Engineer: The target is an ACT domain-containing protein from Atribacterota, and the sequence may be only one domain of it. The binder is a nanobody of 118 residues, numbered straight along its chain.
Target sequence: MKQISVFLENKPGSLHAVLTKLKEWNINLRALSLADTADFGVLRFIVEKPEQLVEQLRKENFTATLTEILVVGVDDRPGGLSQIVEVLTLNSISIEYLYAFVSPEGQKAYVVMRVEDVQRASNILREAQASLLDDINI
Starting nanobody: QVQLQESGGGLVQAGGSLRLSCAASGSTSSIEYMGWYRQAPGKEREFVAAITADGHTNYADSVKGRFTISRDNAKNTVYLQMNSLKPEDTAVYYCAVVTASSIYESYWGQGTQVTVSS

Structure prediction before any mutation:
């Protein structure tokens, strides 16, 4: 799947400006993460039509890019995420970052993961009976 | 870790040109964003130009059409070609990078002075 990343200066209103455009365009965010430091923020999110939206953001002078990622369903109980991470670790797959979200109905937890080799990680997780999401009809 | 080395600053007359360079070393394969920023005396640091890993460029309105950001992937170096320089372009210019990791990290150069005389 594709994630959008938007690179922001840490100034008052930077995040609000992006979110206002997404609201104006009636965009449903399925997952969201903000990585923040003193100088920069990286807004990361999942949407239905990422290629179309990234071009809209670029036209509005936002610095935005697409990143290949995995979305994995996890059991909403102790150890659910740990099981997925253990499978990847045993197969020598490094996770660069992850963030979680819950389905709109609140019944499933999902984790967005960035890894070096998305195809290999996908195959390993499918063999381990993990619930991989191929598109965002969640 | 990423280390940044800036060069190319100096004194130039109005209407002149300069080219800034920023060489990145270390863990450069994780760089998603390289940018140029500037700070004039008594002012806040402001965005100038940026380039993403996939080659998308963005510019501040004040420099659009005069400045060009580019990247040499083989050298892990980003350039800022500054044409038609104005006295208001006088500032310290900083290179910055953002890396993709589980901990979001940004790195800055030490800055290079650009002075545009009228």
């Amino acid at each position: 799947m594709k994630q959008i990343s938007v690179f922001l200066e840490n100034k008052p209103g930077s995040l609000h400006a992006v979110l206002t455009k997404l609201k104006e365009w009636n965009i449903n965010l399925r997952a969201l993460s903000l990585a923040d430091t003193a100088d920069f923020g990286v807004l990361r999110f999942i949407v239905e039509k990422p290629e179309q939206l990234v071009e809209q953001l670029r036209k509005e002078n936002f610095t935005a890019t697409l990143t290949e990622i995995l979305v994995v369903g996890v059991d909403d109980r102790p150890g659910g995420l740990s099981q997925i991470v253990e499978v990847l670790t045993l197969n020598s797959i490094s996770i660069e970052y992850l963030y979680a979200f819950v389905s709109p109905e609140g019944q499933k937890a999902y984790v967005v993961m960035r890894v070096e080799d998305v195809q290999r990680a996908s195959n390993i997780l499918r063999e381990a009976q993990a619930s991989l999401l191929d598109d965002i009809n969640i | 870790q990423v280390q940044l080395q800036e060069s190319g600053g100096g004194l130039v007359q109005a209407g002149g040109s300069l080219r800034l360079s920023c060489a990145a070393s270390g863990s450069t394969s994780s760089i998603e964003y390289m940018g140029w920023y500037r700070q004039a005396p008594g002012k806040e640091r402001e965005f100038v130009a940026a380039i993403t890993a996939d080659g998308h460029t963005n510019y501040a309105d004040s420099v659009k059409g005069r400045f060009t950001i580019s990247r040499d992937n083989a050298k892990n170096t980003v350039y800022l070609q500054m044409n038609s320089l104005k006295p208001e372009d006088t500032a310290v210019y900083y290179c910055a990078v953002v890396t993709a990791s589980s901990i979001y990290e940004s790195y800055w150069g030490q800055g290079t002075q650009v002075t545009v005389s009228s």
Which part of the target does it cover?

Analyst: Mostly strands, with loops beside them. Phe7, Phe40, Ala35 and Val42 give the site a greasy character, while Glu9, Asp39, Arg44, Arg58 and Glu96 add charge around it. All three CDRs of the nanobody take part, along with a few framework residues. The verdicts on binding come from scoring the interfaces of predicted structures, so nothing here is measured.

Engineer: The starting nanobody is the baseline, then. The first round makes one mutation in CDR1, Tyr33→Arg. How does it do?

Analyst: Predicted affinity falls, so the baseline stays. In the starting design, Tyr33 lies against the target's Phe7, Phe40 and Thr63. With Arg33 the model gives no reliable placement, so its new contacts can't be read. A likely reason for the drop is that a charged chain replaces an aromatic ring beside two phenylalanines.

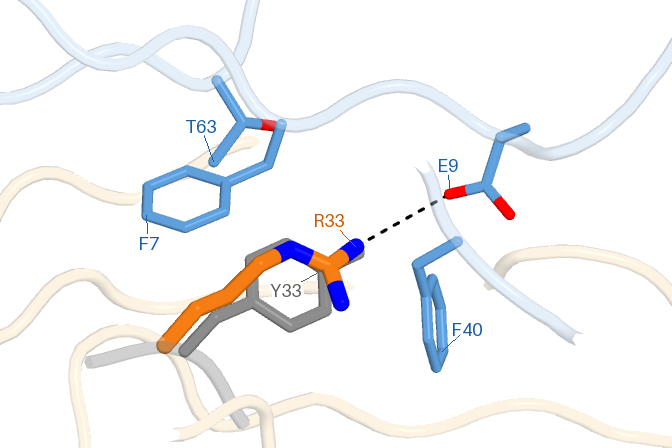
Tyr33→Arg beside the target's Phe7, Glu9, Phe40 and Thr63, with the old side chain in gray, the new one in orange and the target's residues in blue. Each close-up shows one of several predicted models, with close polar atoms joined by dashes; some don't hold up in repeat predictions, and the text doesn't count them.

Engineer: The next round pairs Tyr33→Ala with Ser101→Asp in CDR3. What happens?

Analyst: The pair is predicted to be strongly deleterious, and the baseline holds. Ser101 makes only light contact with the target's Arg44, Glu96 and Tyr97, whereas Tyr33 is well packed. Alanine is too small to replace that ring, which may account for part of the loss. The pose is again unreliable, and the two mutations can't be separated.

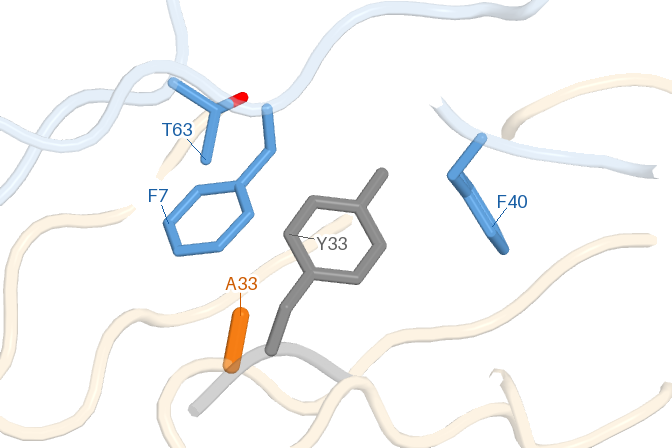
Tyr33→Ala, drawn with the target's Phe7, Phe40 and Thr63.

Engineer: Now a single mutation in CDR3, Ser102→Lys?

Analyst: It is predicted to be neutral, and it is not carried forward. Ser102 starts with a backbone-to-backbone hydrogen bond to the target's Glu96 and packing on Tyr97. Lys102 keeps only a light touch on Glu96. Contacts disappear without a predicted cost, which suggests that they matter little here.

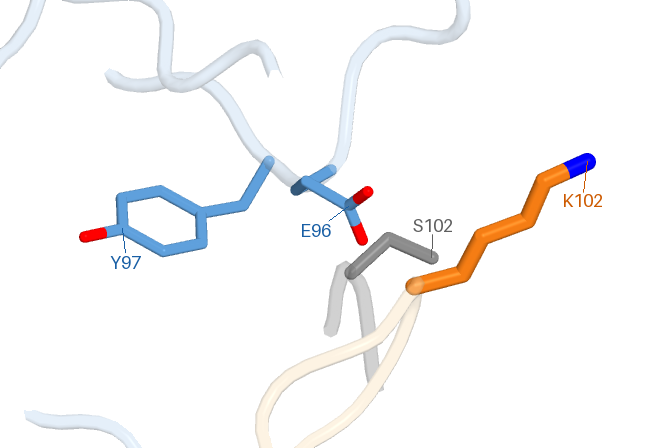
Ser102→Lys, shown with the target's Glu96 and Tyr97.

Engineer: This round has three mutations: Tyr33→Arg, Ala100→Arg and Ser101→Leu. What is the verdict?

Analyst: Predicted binding is much weaker, so the baseline is unchanged. Tyr33→Arg was already unfavorable alone, and here it again removes the aromatic ring near Phe7 and Phe40. Ala100 and Ser101 touch the target only lightly beforehand. No dependable pose shows what their replacements do, so their share of the loss is unknown.

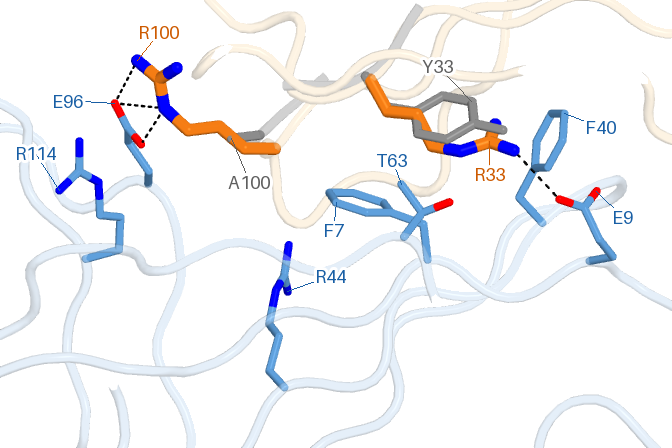
Tyr33→Arg and Ala100→Arg, with the target's Phe7, Phe40, Arg44, Glu96 and Arg114 among the residues drawn.

Engineer: Next come Asp54→Phe in CDR2 with Ser102→Lys and Ser106→Gly in CDR3. Better or worse?

Analyst: Worse: the set is computed to be unfavorable, and the baseline remains. Asp54 had a salt bridge with the target's Arg58 and a hydrogen bond to Thr65; Phe54 only grazes Thr65 and Leu66. Gly106 also gives up Ser106's packing on Phe40. Losing the negative charge opposite Arg58 probably hurts, but Gly106 may contribute too. Ser102→Lys was neutral by itself.

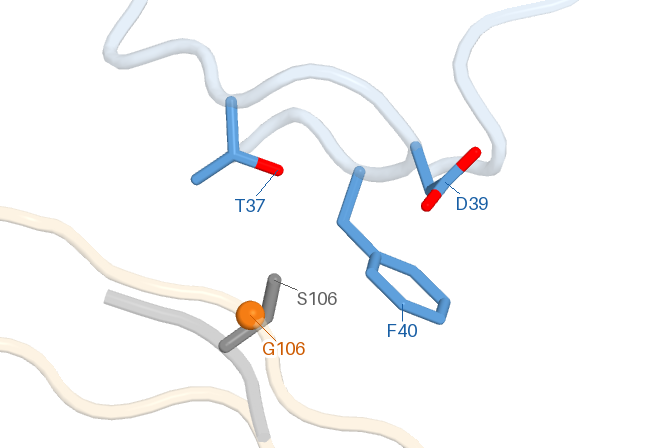
Ser106→Gly near the target's Thr37, Asp39 and Phe40.

Engineer: A single CDR2 mutation now, Thr52→Val. How does it fare?

Analyst: It is predicted to be beneficial, and Val52 joins the baseline. Thr52 only brushed the target's Thr63, while Val52 packs on Phe7 and Thr65. Valine is about the same size as threonine but less polar, which plausibly suits a place next to Phe7.

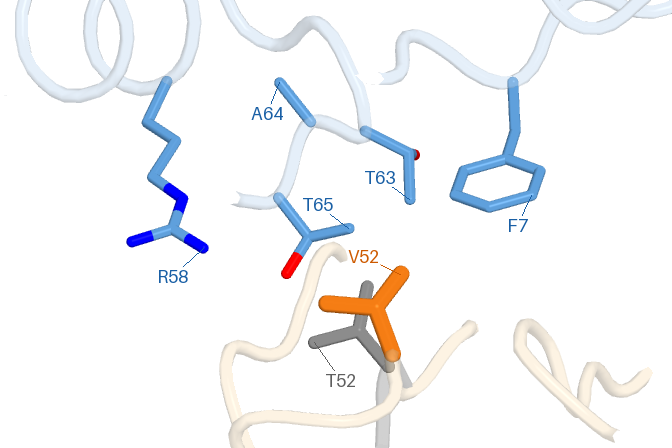
Thr52→Val, with the target's Phe7, Arg58, Thr63, Ala64 and Thr65.

Engineer: On that baseline, His56→Tyr in CDR2 and Ser106→Glu in CDR3 are made together. The result?

Analyst: Predicted affinity rises, and both mutations are kept. Tyr56 still packs on the target's Arg58, as His56 did. Glu106 keeps the hydrogen bond to Thr37, adds one to the backbone of Asp39, and packs more widely. It also sits near Asp39's like charge, a possible drawback. The larger, polar glutamate may help through its extra contacts, but the pair was never split.

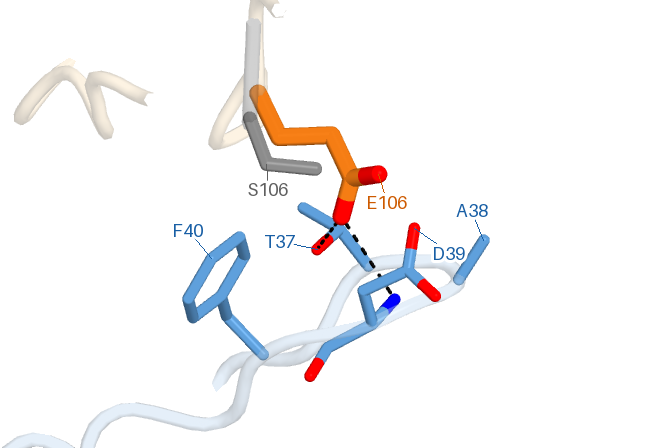
Ser106→Glu against the target's Thr37, Ala38, Asp39 and Phe40.

Engineer: Then Tyr104→Leu, alone, in CDR3?

Analyst: Predicted binding is stronger, so Leu104 enters the baseline. Tyr104 packed on the target's Ala35 and Val42; Leu104 keeps both and also reaches Asp36 and Thr37. A compact, greasy side chain seems to suit this spot better than a bulky ring with a polar end.

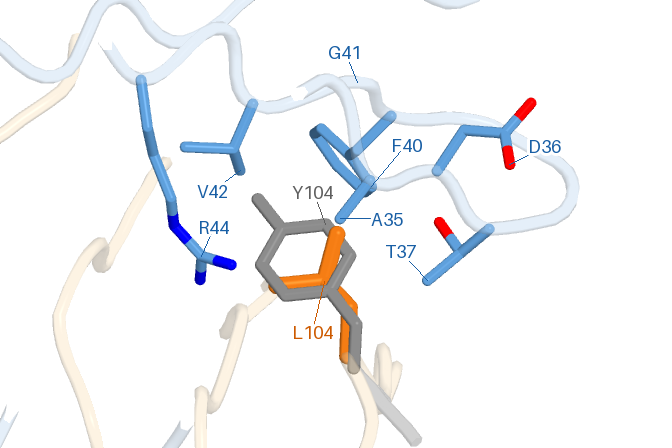
Tyr104→Leu, with Ala35, Asp36, Thr37 and Val42 among the target residues drawn.

Engineer: Position 102 returns with Ser102→Asp. Any change?

Analyst: None to speak of: the two designs are predicted to bind about equally, and Ser102 stays. Asp102 loses the backbone hydrogen bond to the target's Glu96, and the nanobody's Lys64 loses one to Asn61. As with lysine, the prediction hardly responds, so this position looks tolerant.

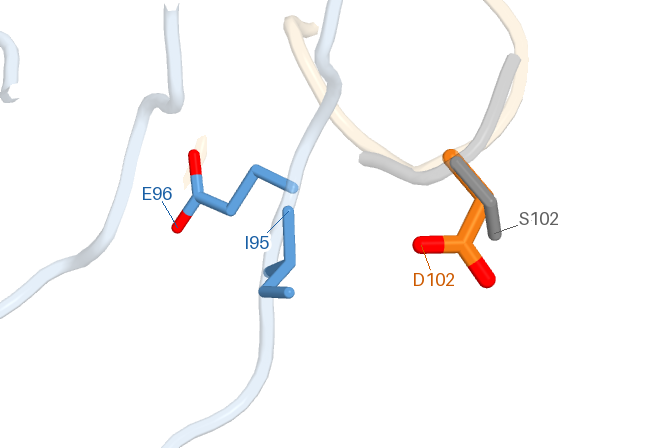
Ser102→Asp beside the target's Ile95 and Glu96.

Engineer: Three at once: Tyr56→Leu and Asn58→Asp in CDR2, and Glu106→Ser, which restores the starting residue in CDR3. What does the prediction say?

Analyst: It is computed to be highly unfavorable, and none of the three is kept. Beforehand, Tyr56 packs on the target's Arg58, Asn58 hydrogen-bonds to Thr63 and to the backbone of Asn61, and Glu106 holds the stretch from Thr37 to Phe40. The new pose is unreliable. Losing several polar contacts together could explain the size of the drop, but no single mutation can be blamed.

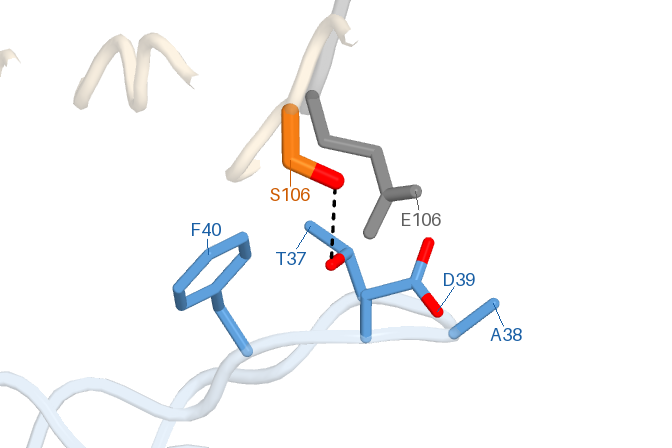
Glu106→Ser, with the target's Thr37, Ala38, Asp39 and Phe40.

Engineer: CDR3 takes three mutations here: Val98→Leu, Ala100→Ser and Ile103→Thr. Where does that lead?

Analyst: To higher predicted affinity, and all three are carried forward. Leu98 packs on the target's Phe7 as well as Phe40. Ser100 gains a hydrogen bond to Glu96 and packing on Tyr97. Thr103, where isoleucine had no steady contact, now packs on Tyr97 and hydrogen-bonds through its backbone to Arg44 and Glu96. More greasy contact at 98 and more polar contact near Glu96 may both help; the round can't rank them.

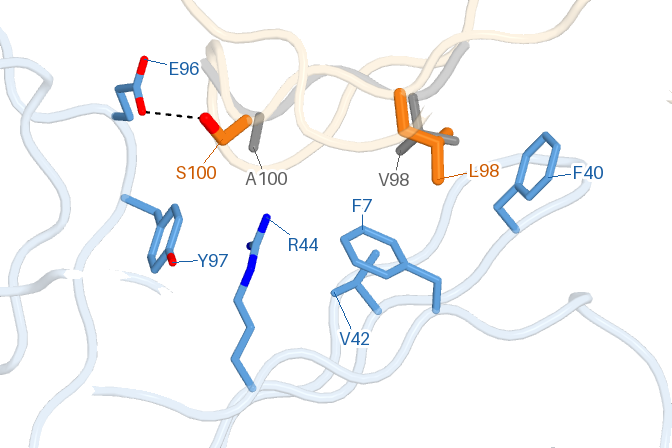
Val98→Leu and Ala100→Ser, with Phe7, Phe40, Glu96 and Tyr97 among the target residues drawn.

Engineer: Next, Tyr33→Pro in CDR1 with Tyr56→Arg in CDR2?

Analyst: Predicted affinity falls sharply, and the baseline stands. Tyr33 had been packing on the target's Phe7 and Thr63, and Tyr56 on Arg58, with a hydrogen bond to that residue's backbone. Both rings go, and Arg56 would bring a positive charge towards the positive Arg58, a plausible source of trouble. The pose is too uncertain to confirm it.

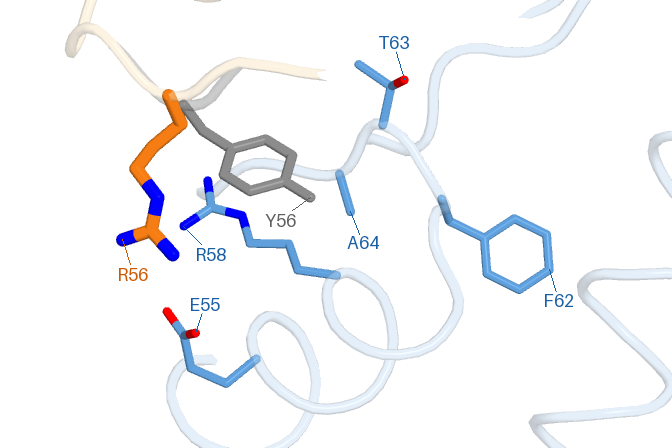
Tyr56→Arg, laid onto the earlier design's pose, near the target's Glu55, Arg58, Phe62, Thr63 and Ala64.

Engineer: What about Val52→Pro and Asn58→Arg in CDR2, plus Ser100→Arg in CDR3?

Analyst: The trio is predicted to be severely deleterious, so it is dropped. The contacts don't explain why. Pro52 still packs on the target's Phe7 and Thr65, the nanobody's Arg58 forms a salt bridge with Glu9, and Arg100 forms one with Glu96. On the debit side, Arg100 sits near the like charge of Arg114, and Ser30 loses its hydrogen bond to Glu96. New salt bridges evidently don't guarantee a better prediction.

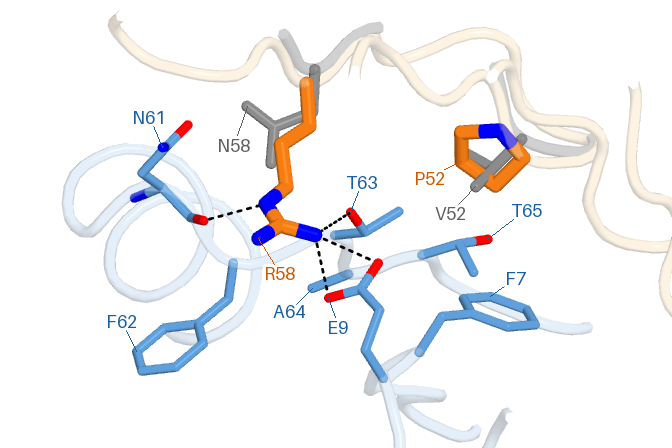
Asn58→Arg and Val52→Pro, with Phe7, Glu9, Asn61 and Thr63 among the target residues drawn.

Engineer: And Ser30→Gly in CDR1, Tyr56→Asp in CDR2 and Ser102→Arg in CDR3?

Analyst: Predicted binding is weaker, and the baseline is kept. Asp56 gains a salt bridge with the target's Arg58 but loses the hydrogen bond to its backbone. Gly30 has no side chain to hold Ser30's hydrogen bond to Glu96, and Ser100 loses its contacts with Glu96 and Tyr97. The lost polar contacts may outweigh the new salt bridge, though the mutations came together.

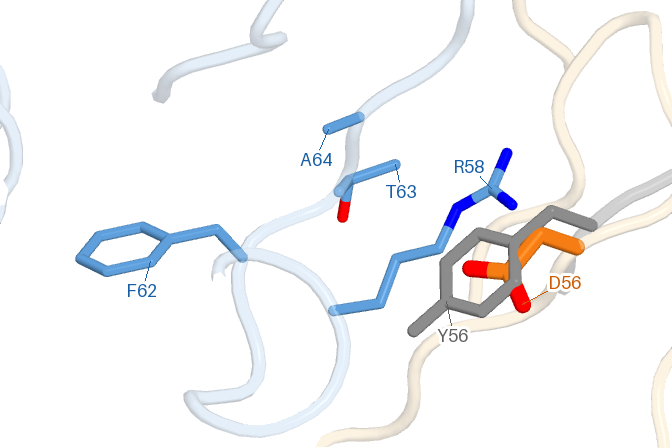
Tyr56→Asp beside the target's Arg58, Phe62, Thr63 and Ala64.

Engineer: This round combines Glu32→Asp in CDR1 with Val52→Phe and Asp54→Ser in CDR2. How does it compare?

Analyst: Far less favorably: a large drop in affinity is predicted, and the baseline is retained. Glu32 had a salt bridge with the target's Arg44 and Asp54 one with Arg58; the shorter Asp32 and the uncharged Ser54 have neither. Phe52 still packs on Phe7, Thr63 and Thr65. The two missing salt bridges are the likeliest cause, but Phe52 can't be cleared.

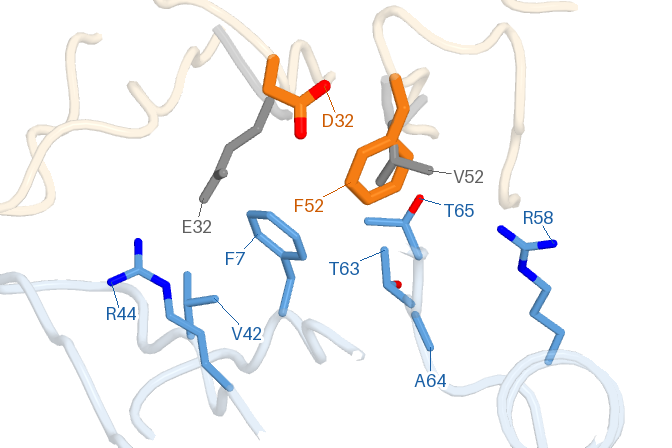
Val52→Phe and Glu32→Asp, with Phe7, Arg44, Thr63 and Thr65 among the target residues drawn.

Engineer: Which design comes out on top overall?

Analyst: The baseline that entered this round. It carries Thr52→Val, His56→Tyr, Val98→Leu, Ala100→Ser, Ile103→Thr, Tyr104→Leu and Ser106→Glu, and is predicted to bind far better than the starting nanobody.
Final nanobody: QVQLQESGGGLVQAGGSLRLSCAASGSTSSIEYMGWYRQAPGKEREFVAAIVADGYTNYADSVKGRFTISRDNAKNTVYLQMNSLKPEDTAVYYCAVLTSSSTLEEYWGQGTQVTVSS

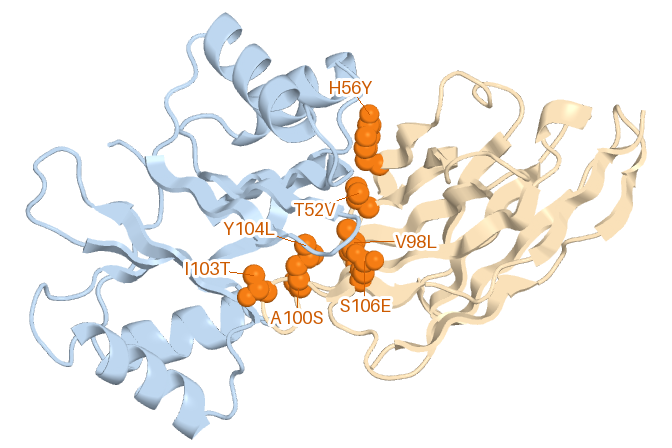
The whole final complex, with the target in pale blue, the nanobody in pale orange and the side chains that differ from the start as orange spheres.

Engineer: So what does this target want from a binder?

Analyst: The predictions favor greasy side chains over the Phe7 and Phe40 area. Tyr33 is the clearest case: arginine fails there alone, and alanine and proline appear only in losing sets. Val52 and Leu104 each gain support from a round of their own. Leu98 also fits, though it arrived with Ser100 and Thr103.

Around that area, charge and polarity need to match. Asp54 faces the target's Arg58 and Glu32 faces Arg44; every set that replaces either one loses. Asn58 reaches Asn61 and Thr63, and both of its replacements sit in losing sets. Tyr56 on Arg58 and Glu106 along Thr37 to Phe40 look favorable, but they came in as a pair. Near Glu96 and Tyr97, small polar residues at 100 and 103 appear to suit, again on shared evidence. Position 102 is forgiving, since lysine and aspartate are each neutral alone.

What to avoid is a charged or small residue at 33, the loss of the acids at 32 and 54, and probably an arginine at 56, close to the target's own Arg58. A new salt bridge is no safe guide by itself, because sets that gained one still lost. Whether any of these designs really binds remains unknown.